Q: A glutamate on one helix of the target is ringed by hydrogen-bond donors from the binder. What are the two proteins?

A: The target is S-adenosylmethionine decarboxylase proenzyme from Pseudomonadota, possibly just one domain, and the binder is a nanobody. All structures and binding effects here are model predictions, and experiments might show otherwise.

Q: So we begin with these sequences, each numbered straight through without an antibody scheme.

Target: MDFTGTHLLIDLFGCHGLDDIEVVEATLRETVAAAGATLLELRLHGFGKGQGVTGVAMLAESHISIHTWPEKDYAAADIFLCGRRHDLDAALKALASGLTAERYTEQRLQRGYGVEVPVG

Starting nanobody: QVQLVESGGGLVQAGDSLTLSCAASGRISDIHSMGWFRQHPGKEREFVASISLIVGRTYYADSVKGRFTISRDDVKNMVYLQMNSLKPEDTAVYYCAAVKGIITKSYRRKLLYWGQGTQVTVSS

The predicted pose of the binder on its target:
């Protein structure tokens, strides 16, 4: 059995709907569906009108998290999916599109038991 | 950029069904969601239903849930609103809408492209 996964660290810029908990929820649910992942539980917390939203989607395959700053039109997210059967590019596109991000950057990290880290 | 053309409106009796259609053209590759809003006389436009073109998830206003169904045909770039069990209070101008993000009942109107609207009248 392979105990590894890919962890995406995502910065989204020029977003809309970041203070709207319903928009963030819908975006996360679409991101999970686009990835082909299985949603177990979704927890979101809104900090008030015009304020950000923080949240976690718990998946059979690990998780997605997000934290938004509407005052900067910026969101930080991470997607960790174990195994090799998920469509991470589709997930990233659904996330960015759902929040109407003008642009985003991402880093992809391979993580897991037995994953070697170079020693300099 | 995006052009939306509605059709299928008309005069029907309470309890009847009606299907609205929306044809999209132009720069539609960037559109995340399409949906329907309606405007009662003297009121602001209100959300009715929407569908994600990314994953196919649907969203409905509470007042139409269970009676209306939104669907799409990706090949034809068409979105449909099947309206069953129509009531006089469903009488409105129905507008097709498209947006680069998600349309829910808490949407922001300035990000929407609009059609010209189609009248639906339900007599008692």
């Amino acid at each position: 059995m392979d105990f590894t996964g890919t962890h995406l660290l995502i910065d989204l810029f020029g977003c809309h709907g970041l203070d709207d908990i319903e928009v963030v929820e819908a975006t996360l649910r679409e991101t999970v569906a686009a990835a082909g992942a299985t949603l177990l539980e979704l927890r979101l917390h809104g900090f008030g009108k015009g304020q950000g939203v923080t949240g976690v989607a718990m998946l059979a395959e690990s998780h997605i998290s997000i934290h938004t700053w509407p005052e900067k039109d910026y969101a930080a997210a991470d997607i960790f999916l174990c195994g090799r059967r998920h469509d991470l590019d589709a997930a990233l596109k659904a996330l960015a599109s759902g929040l109407t991000a003008e642009r985003y950057t991402e880093q992809r990290l391979q993580r897991g038991y037995g994953v070697e880290v170079p020693v300099g | 950029q995006v052009q939306l053309v509605e059709s299928g409106g008309g005069l029907v009796q309470a309890g009847d069904s009606l299907t609205l259609s929306c044809a999209a053209s132009g720069r539609i590759s960037d559109i995340h969601s399409m949906g329907w809003f309606r405007q009662h006389p003297g009121k602001e436009r209100e959300f009715v239903a929407s569908i994600s073109l990314i994953v196919g998830r649907t969203y409905y206003a509470d007042s139409v849930k269970g009676r209306f169904t939104i669907s799409r045909d990706d090949v034809k770039n068409m979105v449909y609103l099947q309206m069953n069990s129509l009531k006089p209070e469903d009488t409105a101008v129905y507008y097709c809408a498209a947006v680069k993000g998600i349309i829910t009942k808490s949407y922001r109107r300035k990000l929407l492209y609009w059609g010209q609207g189609t009248q639906v009248t339900v007599s008692s």

How do they meet?

A: That glutamate, the target's Glu30, accepts hydrogen bonds from the binder's His32 in CDR1 and Ser52 and Tyr59 in CDR2. CDR3 reaches along the same helix and over to the target's His16, Asp20 and Gly98.

Q: Every swap is on the binder. Which way does Gly101→Asn/Thr104→Phe, in CDR3, shift predicted affinity?

A: Sharply downward. Gly101 only grazes the target's Ser97, Gly98 and Thr100, and Thr104 grazes Glu22, Val23 and Ala26. The candidate has no reliable pose, perhaps because these spots lack room for larger side chains.

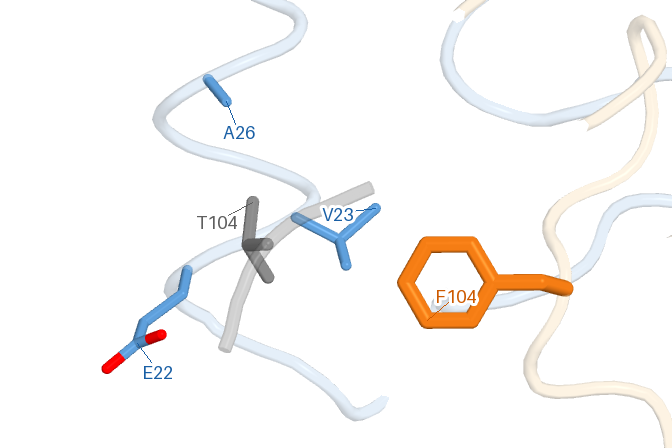
Thr104→Phe laid onto the earlier pose near target Glu22, Val23 and Ala26, with the old side chain gray, the new orange and target residues blue. Here and below, any dashes link polar atoms that lie close in one sampled model; the text follows the consensus of the predictions, so the two can differ.

Q: Hypothetically, would Ser52→Glu/Tyr59→Arg make binding worse or better?

A: Much worse, by prediction. Both original hydroxyls bond to the target's Glu30, and Tyr59 also rests on Ala26. No convincing complex emerges, and an acid at 52 would plausibly repel Glu30.

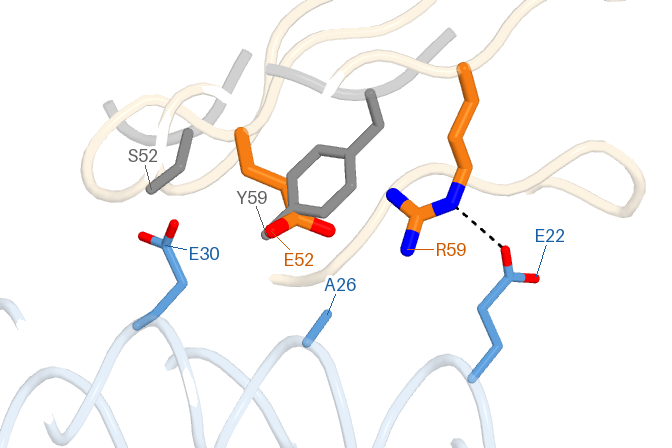
Ser52→Glu/Tyr59→Arg with target Glu22, Ala26 and Glu30.

Q: Does Ile102→Gln/Ser106→Asn bind less well than the working design?

A: Yes, far less well in the model. In CDR3, Ile102 lies against the target's Ala26, Thr27, Glu30 and Gly98, while Ser106 hydrogen-bonds to Asp20. The pose becomes uncertain; a polar amide may suit the largely nonpolar seat of 102 poorly.

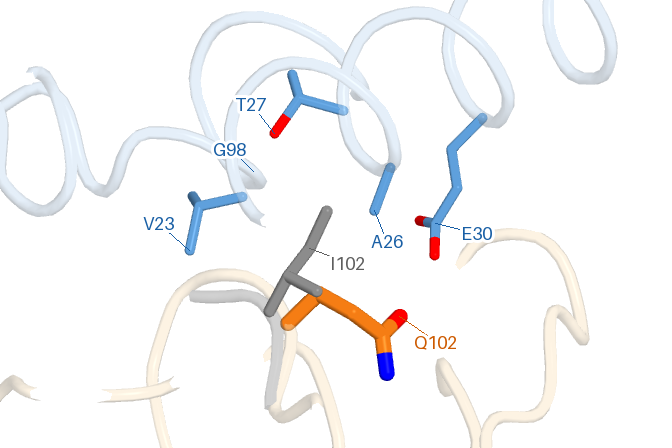
Ile102→Gln laid onto the earlier pose, among target Ala26, Thr27, Glu30 and Gly98.

Q: Judge Arg57→Ile/Ile102→Val: does binding drop?

A: No, it is predicted to climb. Arg57, in CDR2, lies on the target's Arg29 and Glu30, putting two positive charges close together. Ile57 keeps only the Glu30 contact, and the smaller Val102 only Gly98. Relief of repulsion is a likely reason, though neither swap is seen alone. This becomes the working design.

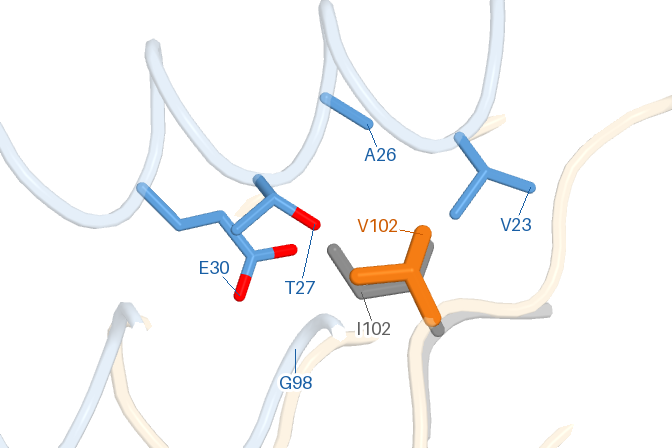
Ile102→Val among target Ala26, Thr27, Glu30 and Gly98.

Q: Where does Gly101→Glu/Ser106→Leu send affinity?

A: It likely falls a long way, and the binder finds no settled position. Leucine cannot make the hydrogen bonds Ser106 now offers the target's Asp20 and Glu22, and glutamate may crowd the surface near Gly98.

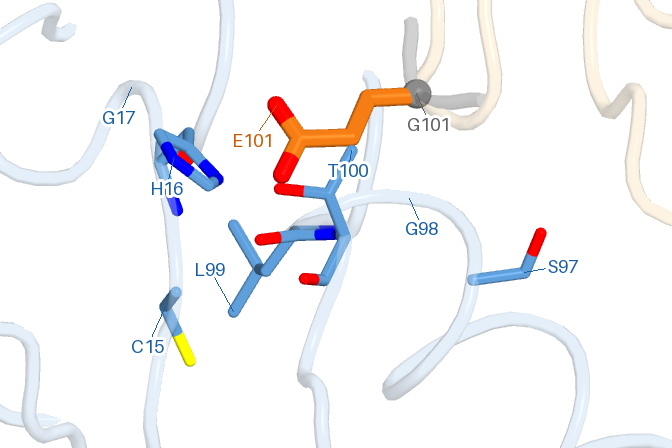
Gly101→Glu laid onto the earlier pose, near target Ser97, Gly98 and Thr100.

Q: Would Gly101→Glu/Val102→His be worse or better?

A: Far worse, the model says, with no trustworthy pose. Both swaps add bulk and polarity where the loop passes the target's Gly98, which Val102 touches. Either could disturb the fit.

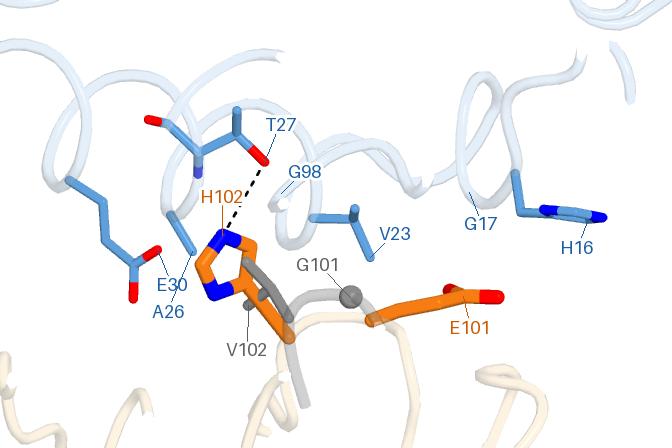
Gly101→Glu/Val102→His with target Val23, Ala26, Glu30 and Gly98.

Q: Is Ser52→Gly/Tyr59→Gly a weaker binder than the working design?

A: Yes, it is expected to be much weaker. The hydroxyls that bond to the target's Glu30 go, as does the ring on Ala26, and the docking is unresolved. Nothing bulky is added, so lost contacts or a floppier CDR2 seem responsible.

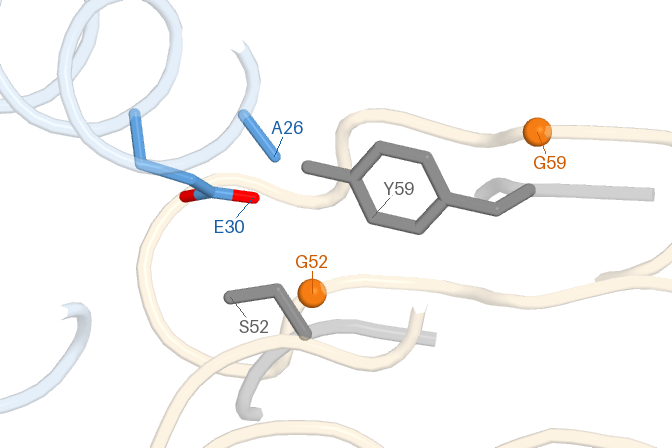
Ser52→Gly/Tyr59→Gly beside target Ala26 and Glu30.

Q: Does binding fall with Tyr59→Phe/Gly101→Tyr?

A: Yes, predicted binding plunges, and no pose is dependable. Phenylalanine keeps a ring for the target's Ala26 but lacks the hydroxyl for Glu30. Tyrosine at 101 could also clash near Gly98, so the hydroxyl's own worth stays unknown.

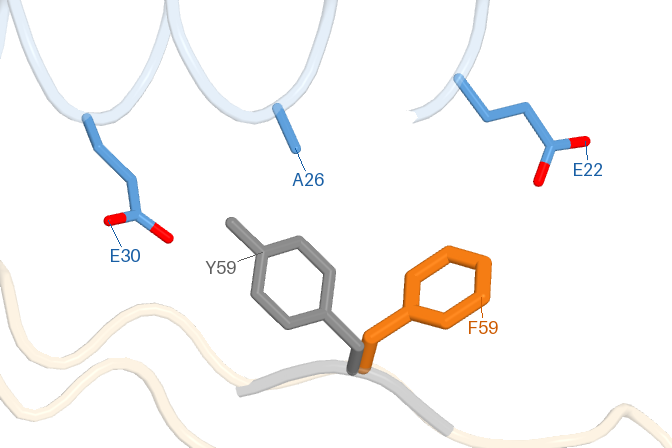
Tyr59→Phe laid onto the earlier pose, near target Glu22, Ala26 and Glu30.

Q: Predict the direction for Val102→Thr/Lys110→Gly, both in CDR3.

A: Downward; affinity likely drops. Thr102 keeps valine's contact with the target's Gly98, touches Ala26, and adds hydrogen bonds to Thr27 and the Gly98 backbone. Position 110 loses a faint touch on His16. The added contacts don't explain the decline; burying a hydroxyl or loosening the loop might.

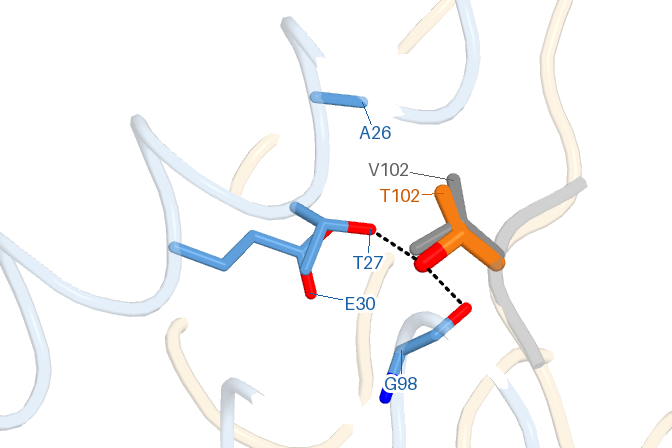
Val102→Thr among target Ala26, Thr27 and Gly98.

Q: Would Ser52→Leu/Lys105→His hurt or help?

A: It is predicted to hurt badly, leaving the binder's placement in doubt. Leucine cannot replace Ser52's hydrogen bond to the target's Glu30, and histidine is shorter and less often charged than Lys105, which lies against Glu22 from CDR3.

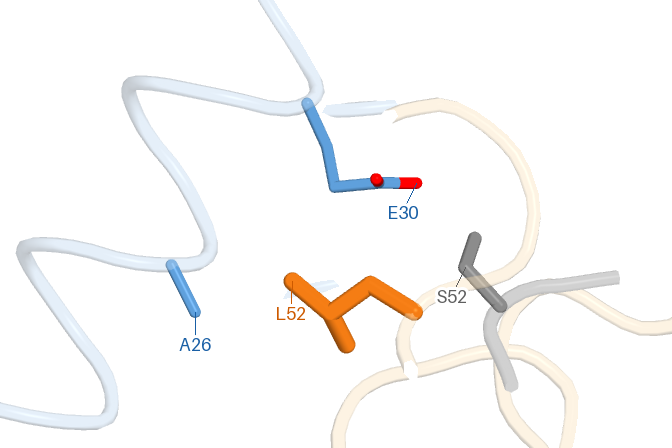
Ser52→Leu beside target Ala26 and Glu30.

Q: Does Thr104→Val/Lys105→Arg bind less well than the working design?

A: No, it binds better in the model. Val104 settles on the target's Glu22, which threonine only skims, while Arg105 touches Glu22 more lightly than lysine does. Val102 trades Gly98 for Val23 and Ala26. Closer nonpolar packing along the helix may be the benefit, and both swaps are carried forward.

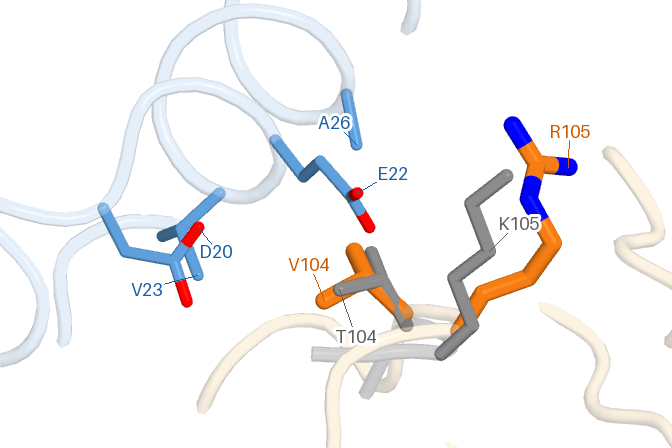
Thr104→Val/Lys105→Arg near target Glu22, Val23 and Ala26.

Q: Judge Val55→Ile/Lys100→Tyr: does affinity slip?

A: Yes, the computed drop is large. In CDR2, Val55 fits against the target's Glu30, Ala33 and Ala34, whereas isoleucine loses Ala33. In CDR3, Tyr100 lacks the backbone hydrogen bond Lys100 makes to Ser97. A new salt bridge from the binder's Arg105 to Glu22 evidently fails to compensate.

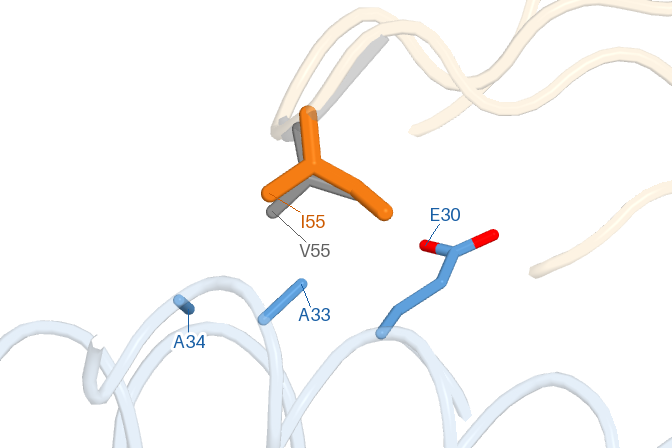
Val55→Ile against target Glu30, Ala33 and Ala34.

Q: Which way does Val99→Ala/Lys110→Arg move affinity?

A: Upward; it likely rises. CDR3 position 99 has no lasting target contact either way, and Arg110 merely brushes the target's His16. Elsewhere, Val102 gains a backbone-to-backbone hydrogen bond with Gly98, and Arg105 a salt bridge with Glu22. The effect may be indirect, through loop shape. This candidate becomes the working design.

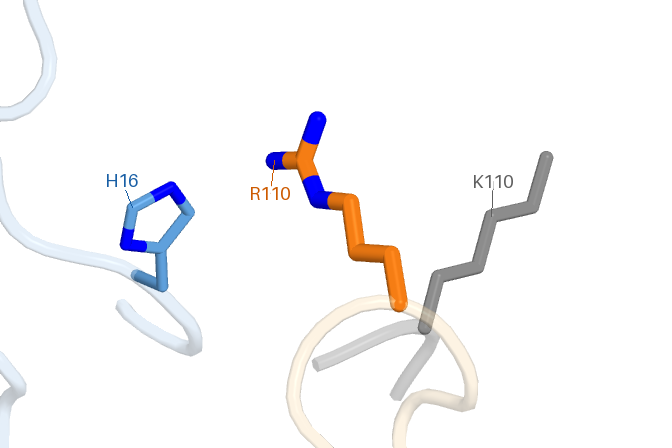
Lys110→Arg near target His16.

Q: Would Lys100→Tyr/Leu111→Ile make binding worse or better?

A: Neither; the prediction is about the same, so the working design stays. Tyr100 makes a backbone hydrogen bond to the target's Ser97, which Lys100 by now hardly touches, while Ile111 loses leucine's packing on His16. These may cancel. Tyrosine's tolerance here casts suspicion on Val55→Ile earlier, although the backgrounds differ.

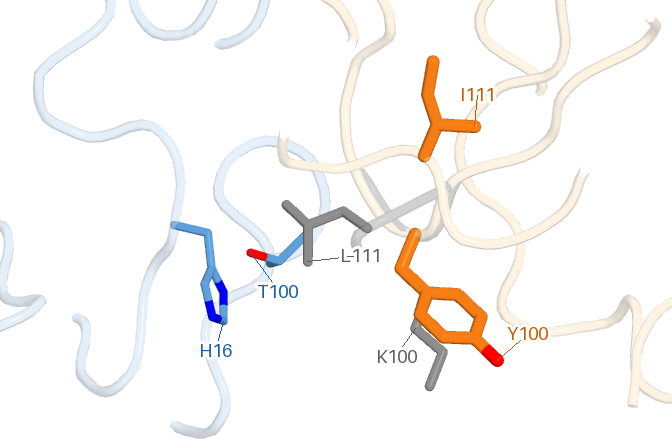
Lys100→Tyr/Leu111→Ile with target His16 and Thr100.

Q: Does Gly101→Arg/Arg105→Thr bind less well than the working design?

A: Yes, far less well by prediction. Arg101 reaches the target's Thr100, and Thr105 replaces the Glu22 salt bridge with hydrogen bonds. Meanwhile Val102 loses its backbone bond to Gly98 and Val104 its contact with Val23, suggesting a displaced loop.

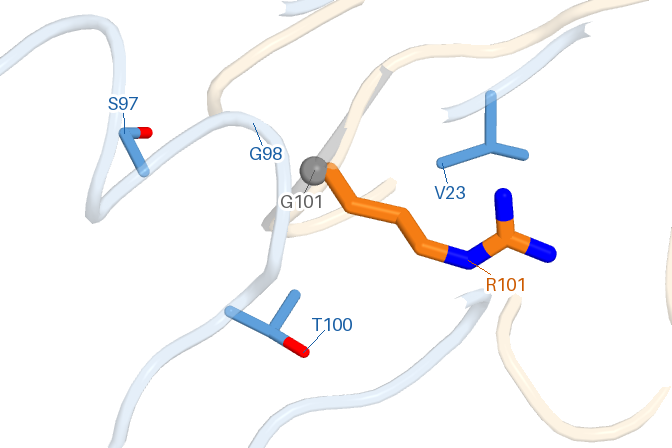
Gly101→Arg near target Ser97, Gly98 and Thr100.

Q: Does binding drop with Ser106→Thr/Arg108→Val?

A: No, modelled binding holds about steady, and the swaps are not kept. Threonine preserves the hydroxyl bond to the target's Asp20 and adds contact with Glu22. Arg108, in CDR3, starts out salt-bridged to Asp19 but no longer has a stable partner, so valine probably forfeits little.

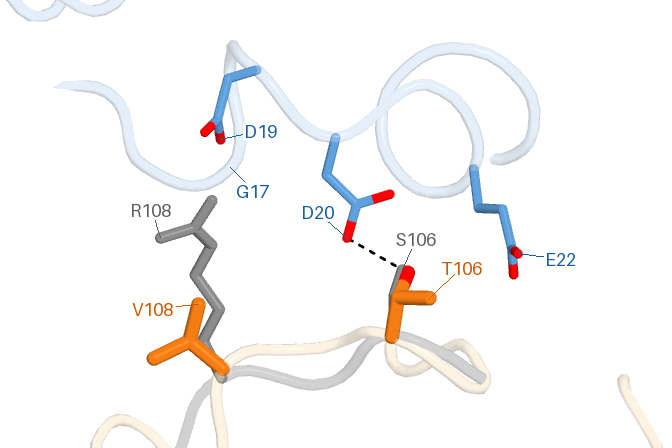
Ser106→Thr/Arg108→Val near target Asp19, Asp20 and Glu22.

Q: Predict the shift for Ile57→Glu/Val102→Met.

A: Affinity likely falls steeply. Glu57 still lies on the target's Glu30, now acid against acid. Met102 touches Ala26 and Glu30 but gives up Val23 and Gly98, backbone bond included. Repulsion and excess length are both plausible causes.

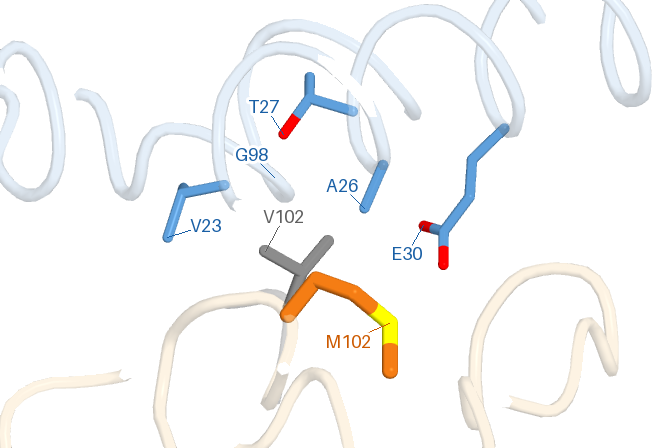
Val102→Met among target Val23, Ala26, Glu30 and Gly98.

Q: Would Ile54→Asp/Ile57→Tyr, in CDR2, be worse or better?

A: Much worse, as modelled. Asp54 exchanges packing on the target's Ala94 for a salt bridge with Lys93, and Tyr57 spreads onto Arg29 as well as Glu30. The binder's His32 gains contact with Gly98, but Ser52 loses its bond to Glu30, which may outweigh these additions.

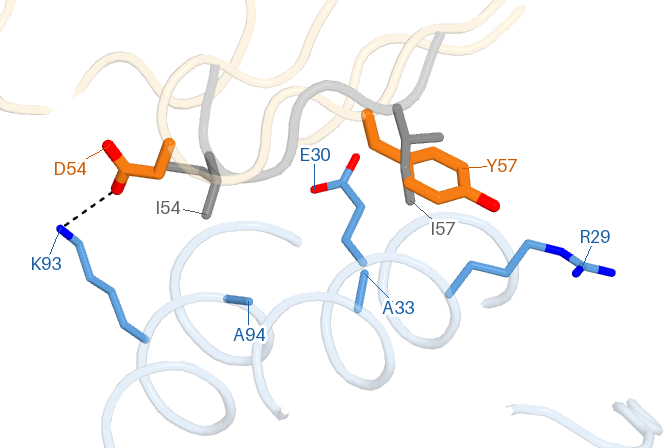
Ile54→Asp/Ile57→Tyr with target Arg29, Glu30, Lys93 and Ala94.

Q: Which design comes out best overall?

A: The one carrying Arg57→Ile/Val99→Ala/Ile102→Val/Thr104→Val/Lys105→Arg/Lys110→Arg. It is predicted to bind far better than the start, with a confidently modelled interface.

Final nanobody: QVQLVESGGGLVQAGDSLTLSCAASGRISDIHSMGWFRQHPGKEREFVASISLIVGITYYADSVKGRFTISRDDVKNMVYLQMNSLKPEDTAVYYCAAAKGVIVRSYRRRLLYWGQGTQVTVSS

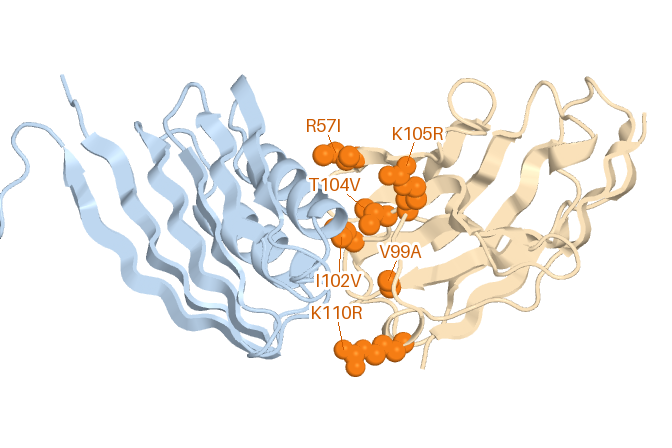
The whole final complex, target pale blue and binder pale orange, with side chains that differ from the start as orange spheres.

Q: What does this target want from a binder?

A: The predictions favor hydrogen-bond donors around the target's Glu30, supplied by the binder's His32, Ser52 and Tyr59. Aliphatic side chains surround them: Ile54 on Ala94, Val55 on Ala33 and Ala34, and Ile57 on Glu30 itself. In CDR3 they favor glycine at 101, valine at 102 against Val23, Ala26 and Gly98, and valine at 104 against Glu22 and Val23. Arginine at 105 suits Glu22, a small hydroxyl at 106 suits Asp20, and Leu111 covers His16.

They disfavor like charges near the target's Arg29 or Glu30, loss of the hydroxyls at 52 and 59, any side chain tried at 101, and long or polar residues at 102. Since the swaps come in pairs, these single-position preferences remain inferences.